Side-chain swaps in a nanobody against a Nonomuraea alpha/beta hydrolase

Our target is an alpha/beta hydrolase from Nonomuraea: MSGCFTEDDGKIFKHSGDLPGVITGDGPVGVVISYERRGSVCAWRPLSDRLVAAGYRVLLYVRGSSQFPEDATVAMGKRLAKEKGVKRLFLVGGSIGATTAVPAALRLEGKVAGVVALSGQISEENAARLTVPLLQIGSENDGYGGAADLARAHDAATKAADNQTMVIPGESLHASALFSSPHGEDVLDRVVAFMERHKG

Our starting nanobody, numbered sequentially like the target, is: QVQLVETGGGLVQAGGSLRLSCAASGNISNIEIMGWFRQAPGKQRELVAAITSRGTTNYADSVKGRFTISRDNTKGSVYLQMNSLKPEDTAVYYCAAFAILGRGGDKLYWGRGTQVTVSS

A model of the two together, with the target as the first chain:
């Protein structure tokens, strides 16, 4: 976290050896953010800062090259759930972090308030098993987590308590790159609004 | 696509050893991480060990010092040497592979699993 988060921003921790993470904010609703391959914790700061300002407690972490992404998300969910005063979690992710957020939510039994998936390719099998709110966001023309992938998962997610999709027309930007796009504020607003609706 | 087949499971006495093997077939050149998960009855699937194409390893605390993961990149095989087995190690063991596929796309593959039973 040395590039964009300091001890003034939050609680720095180590996981899986020497991999850094940060918990920022102090609210009762936790958020685990799992970035895309070749992404970074810093690229998700536009969302994490808005969530902290809205009263959430946000965990961001560096994912190691030897960590399966789904397992890493579950481990961080368990870590954040152990923090004093954390009642429930949202799982938020981009690309592979989005794809794995749904099966991670299924493994975090009862702790998850909802899933936000940016540019994810959620399998029909996992989507069909999800019972918590789901928001999918993606670019129309993206080859991974674009309109077709979002629609397929949406149609399968028949048990999700609230099943929302936002497709950005004419766009091909991926995961956290959406935050700096012309539609970035709309994306950030949509995520925050969804989470406010379902935070309990 | 990638298919994973596990072998080497079975029944063993506490304190004994087993060696699990997993053979990957299909388009194996893009597999970056291979590893083993296990699931005991009534419990959730958990990571046991993982190894990268460069040989970097990651172990669950419960098996560290007892289990050793190794990998043959040429054959697309991963192995788990399990020593000092305990009844708590009883589970179905699944091979897993994480492939890096082009732009933003990555794929996780699972084997069918092999039963390991450790009797006291």
């Amino acid at each position: 976290m040395s590039g964009c988060f300091t001890e003034d921003d939050g609680k720095i921790f180590k996981h899986s050896g020497d991999l850094p993470g940060v918990i920022t904010g102090d609210g009762p609703v936790g958020v685990v953010i799992s970035y895309e391959r070749r992404g970074s914790v810093c690229a998700w700061r536009p969302l994490s800062d808005r969530l902290v300002a809205a009263g959430y407690r946000v965990l961001l972490y560096v994912r190691g090259s030897s960590q399966f992404p789904e397992d890493a998300t579950v481990a961080m969910g368990k870590r954040l759930a152990k923090e004093k005063g954390v009642k429930r979690l949202f799982l938020v992710g981009g690309s592979i972090g989005a794809t794995t957020a749904v099966p991670a939510a299924l493994r975090l039994e009862g702790k998850v308030a909802g899933v936000v998936a940016l540019s994810g390719q959620i399998s029909e099998e996992n989507a069909a098993r999800l019972t918590v709110p789901l928001l999918q966001i993606g670019s129309e023309n993206d080859g991974y987590g674009g309109a077709a992938d979002l629609a397929r998962a949406h149609d399968a997610a028949t048990k999700a308590a609230d099943n929302q999709t936002m497709v950005i027309p004419g766009e091909s930007l991926h995961a956290s790159a959406l935050f700096s796009s012309p539609h970035g504020e709309d994306v950030l607003d949509r995520v925050v609004a969804f989470m406010e609706r379902h935070k309990g | 696509q990638v298919q994973l087949v596990e072998t080497g499971g079975g029944l063993v006495q506490a304190g004994g050893s087993l060696r699990l093997s997993c053979a990957a077939s299909g388009n194996i050149s893009n597999i970056e991480i291979m590893g083993w998960f296990r699931q005991a009855p009534g419990k959730q699937r958990e990571l046991v060990a993982a190894i990268t194409s460069r040989g970097t390893t990651n172990y669950a605390d419960s098996v560290k010092g007892r289990f050793t993961i190794s990998r043959d990149n040429t054959k697309g095989s991963v192995y788990l040497q399990m020593n000092s087995l305990k009844p708590e190690d009883t589970a179905v063991y699944y091979c897993a592979a994480f492939a890096i596929l082009g732009r933003g796309g990555d794929k996780l593959y699972w084997g069918r699993g092999t039963q390991v039973t450790v009797s006291s």

All structures here are computed, and every effect on binding is predicted from them rather than measured.

1. We begin with N58R in the nanobody's CDR2, a swap expected to reduce affinity. A compact, neutral amide becomes a long, positively charged side chain. Neither the starting design nor this variant can be placed reliably on the target, so contacts cannot tell us why. The starting design remains the running best.

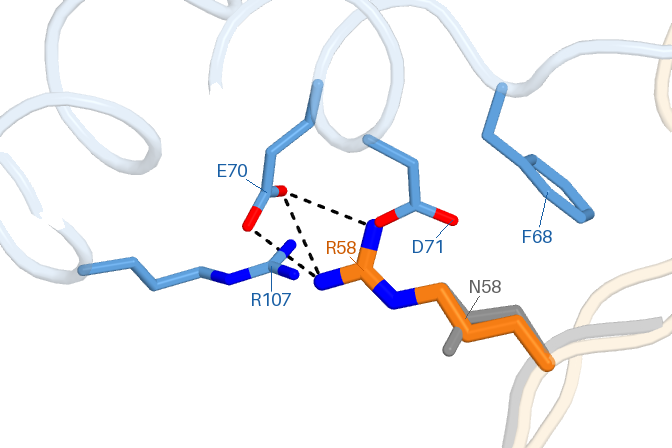
N58R near target Phe68, Glu70, Asp71 and Arg107, with the old binder laid onto the new pose, the old side chain gray, the new one orange and target residues blue. These views use one predicted model apiece and draw its polar contacts as dashes; the text counts only contacts that most of the models share.

2. Next is F98I in CDR3, which is expected to leave affinity about the same. The position loses its aromatic ring but stays hydrophobic. With the binding geometry still uncertain, we learn little about what the ring might do at an interface, and we keep Phe98.

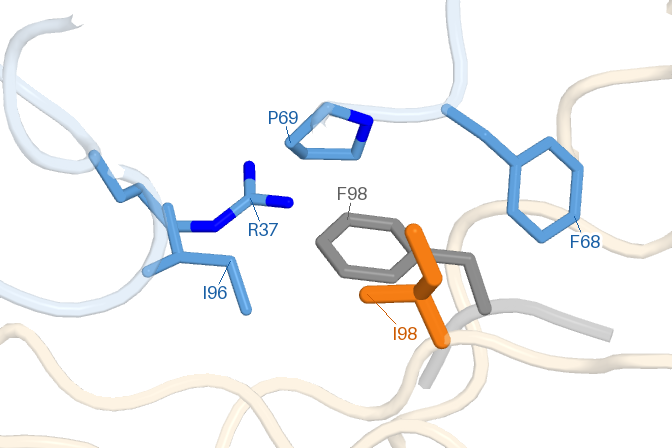
F98I with target Arg37, Phe68, Pro69 and Ile96.

3. With R103S, also in CDR3, predicted affinity hardly moves. Trading a long cationic side chain for a small hydroxyl group still yields no trustworthy model of the complex, and the running best stands.

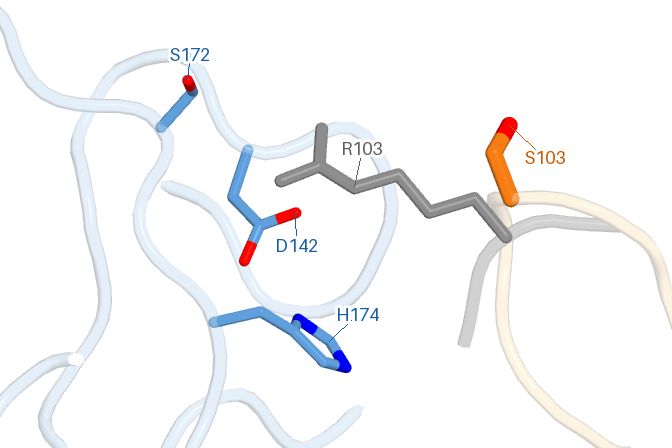
R103S with target Asp142, Ser172 and His174.

4. One residue along, G104F is expected to enhance affinity. The nanobody now takes up a credible position, with its Phe104 resting against target His174. The ring supplies packing surface that glycine lacks, and losing glycine may also restrain CDR3; either could account for the gain. This variant becomes the running best.

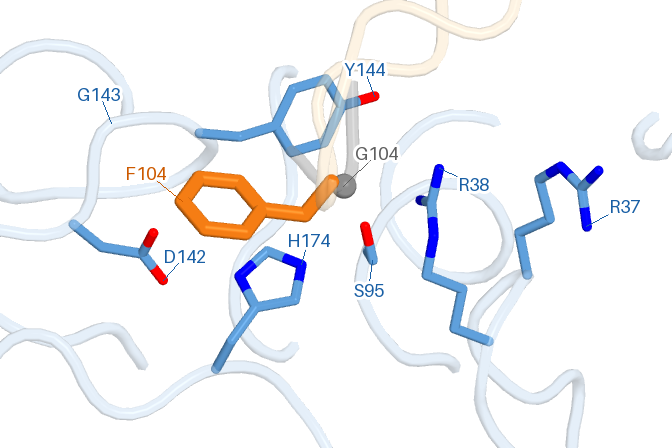
G104F with target Arg37, Ser95, Tyr144 and His174.

5. On that background, T52W in CDR2 is expected to reduce affinity sharply. The nanobody's Thr52 sits against Ser66 in a target loop, whereas with tryptophan the complex is no longer reliably predicted. A reasonable inference is that the indole is too bulky for this spot. Thr52 stays.

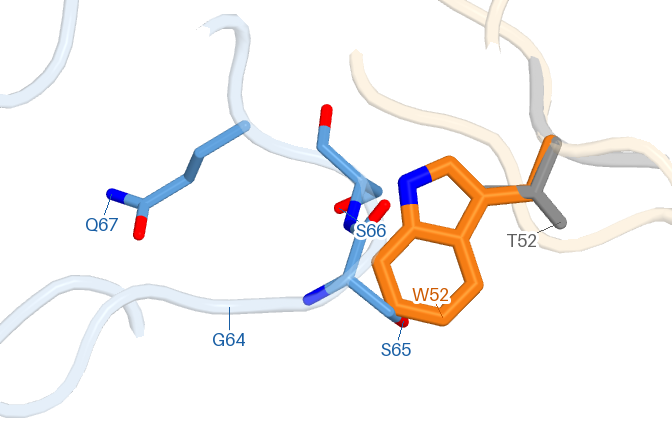
T52W laid onto the earlier design's pose, with target Gly64, Ser65, Ser66 and Gln67.

6. Now take D106Y in CDR3, which is expected to enhance affinity greatly. Asp106 lies against target Arg37 and Ile96 and makes a backbone hydrogen bond to target Tyr144. Tyr106 instead packs against Ile96, Thr99 and Thr100, a helical patch of the target that plausibly suits a broad ring better than a carboxylate. Elsewhere, nanobody Thr52 gains contact with target Ser65 and nanobody Asn58 hydrogen-bonds to target Ser16, while nanobody Arg45 loses its salt bridge to target Glu70. We carry D106Y forward alongside G104F.

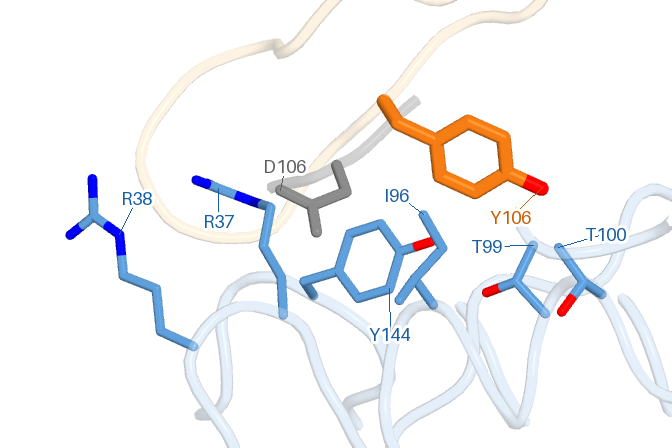
D106Y with target Arg37, Ile96, Thr99, Thr100 and Tyr144.

7. In CDR1, we expect I33V to reduce affinity. Valine touches target Ser66 and Phe68, as isoleucine does, but hydrogen bonds disappear between nanobody Asn58 and target Ser16, and between the nanobody's Arg103 backbone and target Arg37. Perhaps the shorter side chain lets the nanobody sit differently. The running best is unchanged.

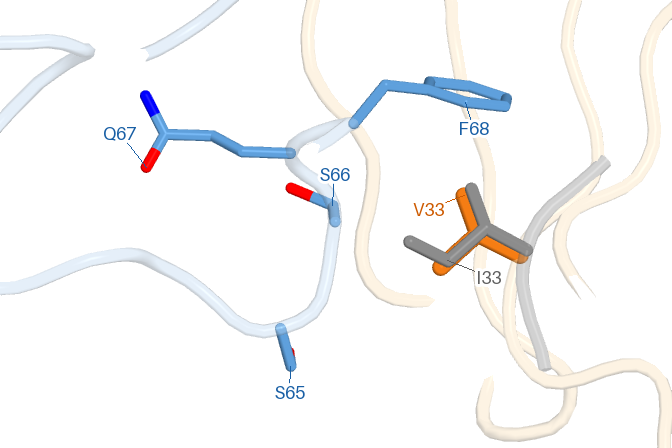
I33V with target Ser65, Ser66, Gln67 and Phe68.

8. At the same position, I33R is also expected to reduce affinity. Arginine keeps the contacts with target Ser66 and Phe68, reaches Ser65, and hydrogen-bonds to the target backbone at Ser65 and Gln67. Those additions may not repay the cost of partly burying a charge beside a phenyl ring. We set this variant aside.

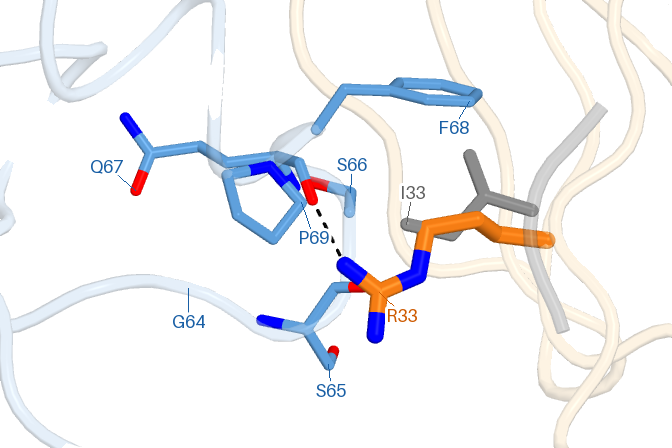
I33R with target Ser65, Ser66, Gln67 and Phe68.

9. Back in CDR3, F98K brings a large expected reduction in affinity. Phe98 nestles against target Phe68, Pro69 and Ile96, all nonpolar. Lysine gives up Ile96 and brings a charge to this patch, which probably explains the drop. The nanobody also loses its Asn58 hydrogen bond to target Ser16, although its Phe104 backbone gains one to target Ser95. We keep Phe98.

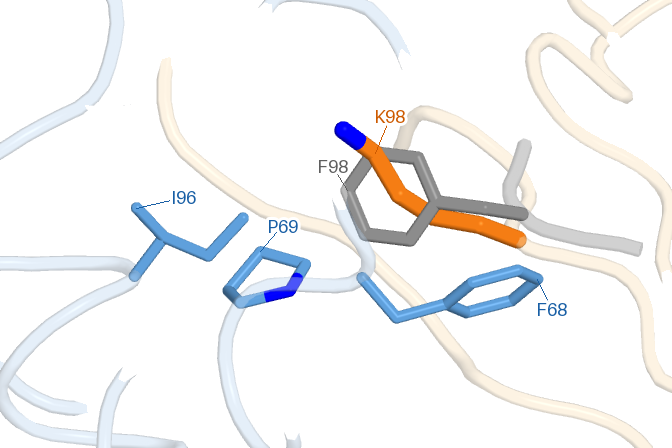
F98K with target Phe68, Pro69 and Ile96.

10. Returning to CDR1, I33L is expected to enhance affinity. Leucine meets the same target residues as isoleucine, Ser66 and Phe68, while nanobody Asn58 gains a hydrogen bond to the Ser66 backbone. These side chains are isomers, so shape is the likely explanation: branching farther from the backbone may seat the target loop better. Leu33 joins the running best.

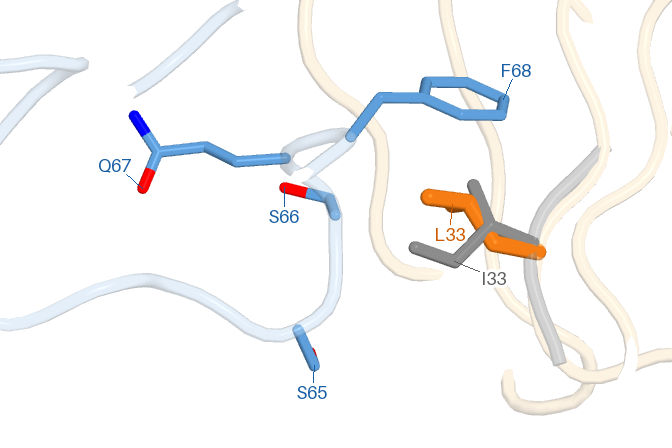
I33L with target Ser65, Ser66, Gln67 and Phe68.

11. For G105A in CDR3, we expect essentially no change in affinity. Both glycine and alanine only graze target Tyr144, so the added methyl seems to find little to do. Gly105 is retained.

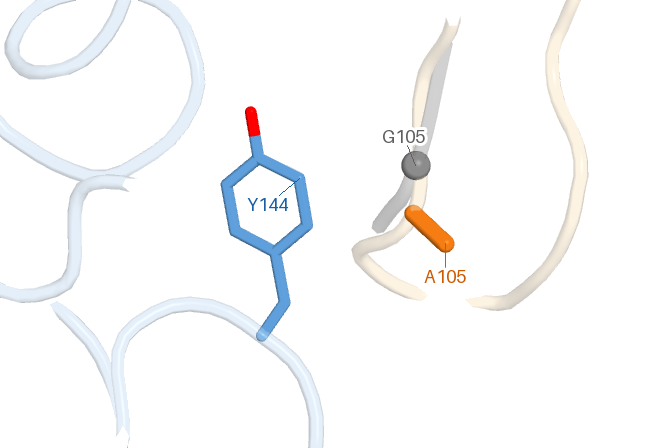
G105A with target Tyr144.

12. The CDR2 swap T57I leaves expected affinity roughly where it is. Either side chain makes only glancing contact with target Ser66, suggesting a peripheral position. Nanobody Phe104 loses its packing against target Tyr144, apparently at little cost. We stay with Thr57.

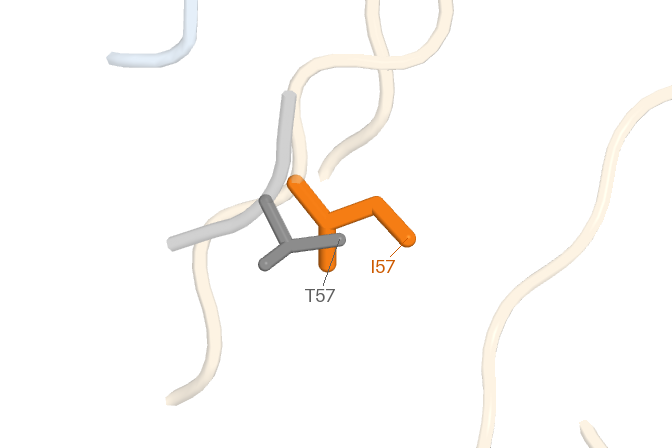
T57I, with no target residue near enough to be drawn.

13. Also in CDR2, T52Q is expected to reduce affinity. Threonine fits against target Ser65 and Ser66, while glutamine keeps only Ser65. In the nanobody framework, Gln44 also loses its hydrogen bond to the backbone of target Arg107. Together with the tryptophan variant, this suggests that the position needs a compact side chain, and Thr52 remains.

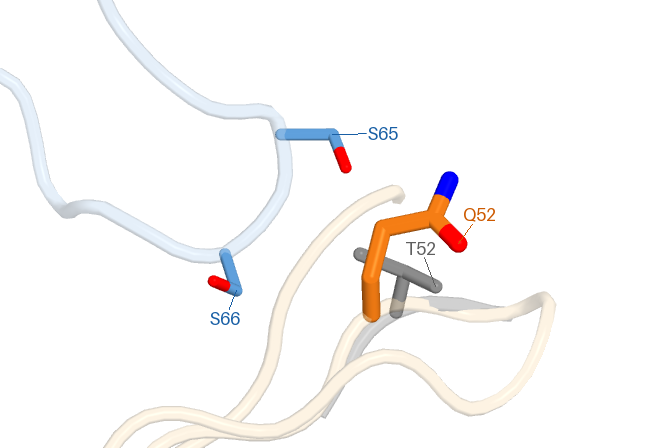
T52Q with target Ser65 and Ser66.

14. What about N58H? It is expected to reduce affinity. The nanobody's Asn58 leans on target Ser66 and hydrogen-bonds to both its backbone and target Ser16; histidine merely brushes these residues. An amide can donate and accept hydrogen bonds in a geometry that the imidazole ring apparently cannot reproduce here. We keep asparagine.

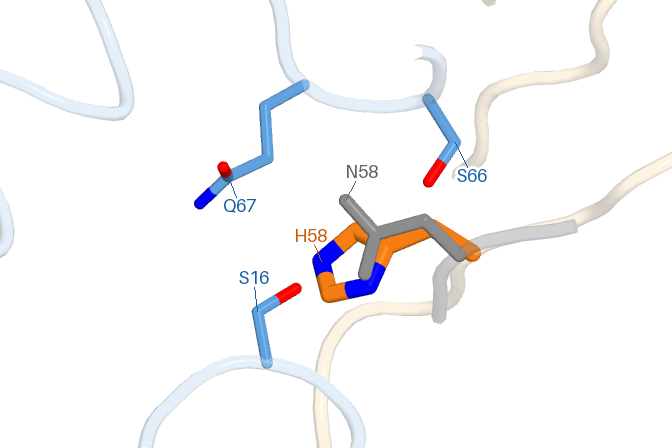
N58H with target Ser16, Ser66 and Gln67.

15. Y106D restores the original CDR3 residue and is expected to reduce affinity steeply. In the running best, Tyr106 lies against target Ile96 and Thr99. Aspartate keeps Ile96 and forms a salt bridge with target Arg37, but loses Thr99, while nanobody Thr52 loses contact with target Ser65. The charge pair seems a poor substitute for the ring's packing, so Tyr106 stays.

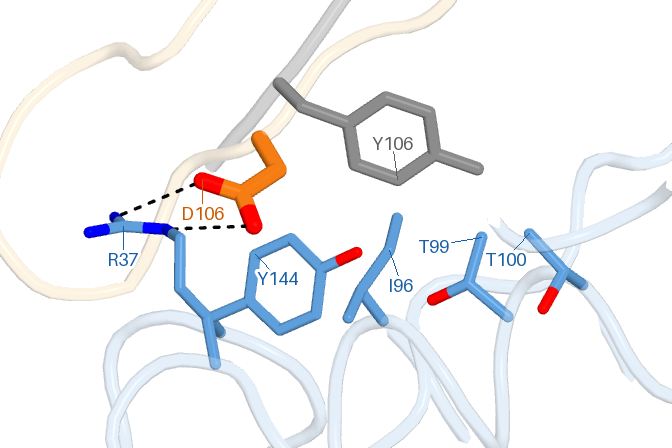
Y106D with target Arg37, Ile96, Thr99 and Thr100.

16. With R103Q in CDR3, affinity is expected to hold about steady. Glutamine removes a positive charge close to target Arg38 and preserves the backbone hydrogen bond to target Arg37. The repulsion may be weak, with the backbone doing the useful work here. The running best keeps Arg103.

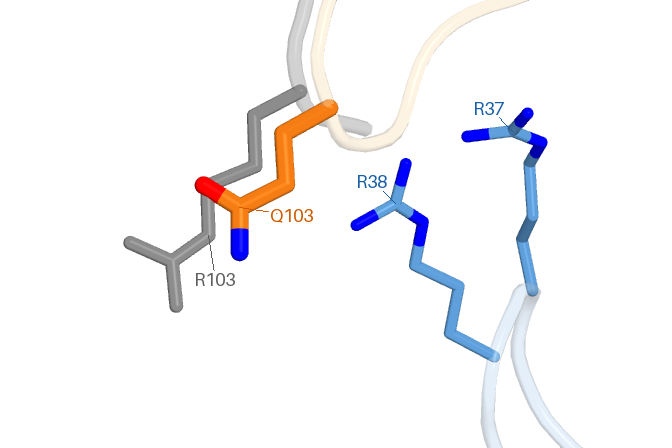
R103Q with target Arg37 and Arg38.

17. In the same loop, Y106L is expected to reduce affinity substantially. Leucine still touches target Ile96 but does not reach Thr99 as tyrosine does. Hydrophobicity alone therefore seems insufficient, though we cannot separate the roles of tyrosine's length, flat ring and hydroxyl. We retain Tyr106.

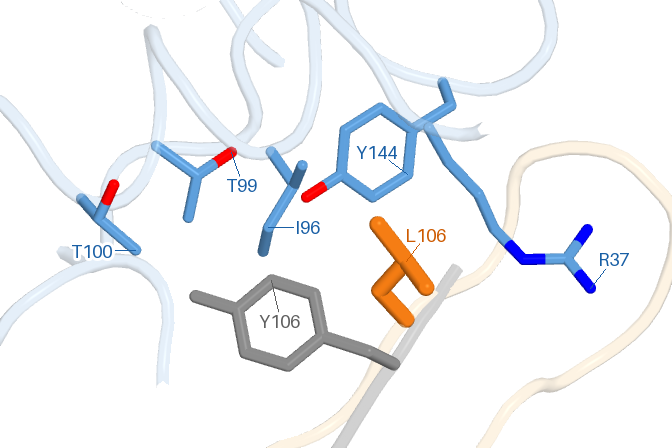
Y106L with target Arg37, Ile96, Thr99 and Thr100.

The best design overall combines I33L, G104F and D106Y. Its interface is modelled with confidence, and its predicted affinity is far higher than that of the starting design.

Its sequence is: QVQLVETGGGLVQAGGSLRLSCAASGNISNIELMGWFRQAPGKQRELVAAITSRGTTNYADSVKGRFTISRDNTKGSVYLQMNSLKPEDTAVYYCAAFAILGRFGYKLYWGRGTQVTVSS

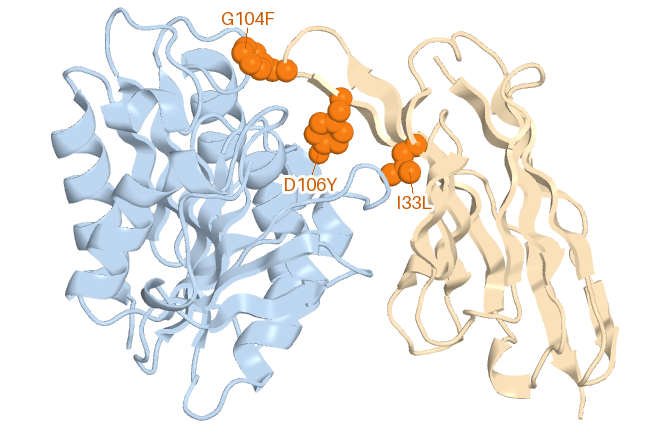
The whole final complex, with the target pale blue, the nanobody pale orange and the side chains changed by I33L, G104F and D106Y as orange spheres.

So what does this target want from a binder? The predictions favor a nonpolar cradle around target Phe68, supplied by nanobody Leu33, Phe37, Leu47, Ala50, Ala96, Phe98 and Leu108. Of these, only positions 33 and 98 are tested here. Leucine does best at 33, and phenylalanine at 98 extends the packing to target Pro69 and Ile96.

They also favor aromatic residues farther along CDR3: Phe104 against target Tyr144 and His174, and Tyr106 against target Ile96 and Thr99. The target's serines call for compact polar partners in CDR2, with Thr52 beside Ser65 and Ser66, and Asn58 hydrogen-bonding to Ser16 and the Ser66 backbone. Nanobody positions 57, 103 and 105 tolerate the swaps tried, with no expected gain.

On the nanobody, the predictions argue against larger side chains at 52 and 58, valine or arginine at 33, lysine at 98, and aspartate or leucine at 106. At this site, they favor well-fitted packing over a charged replacement, even one that brings an extra hydrogen bond or salt bridge.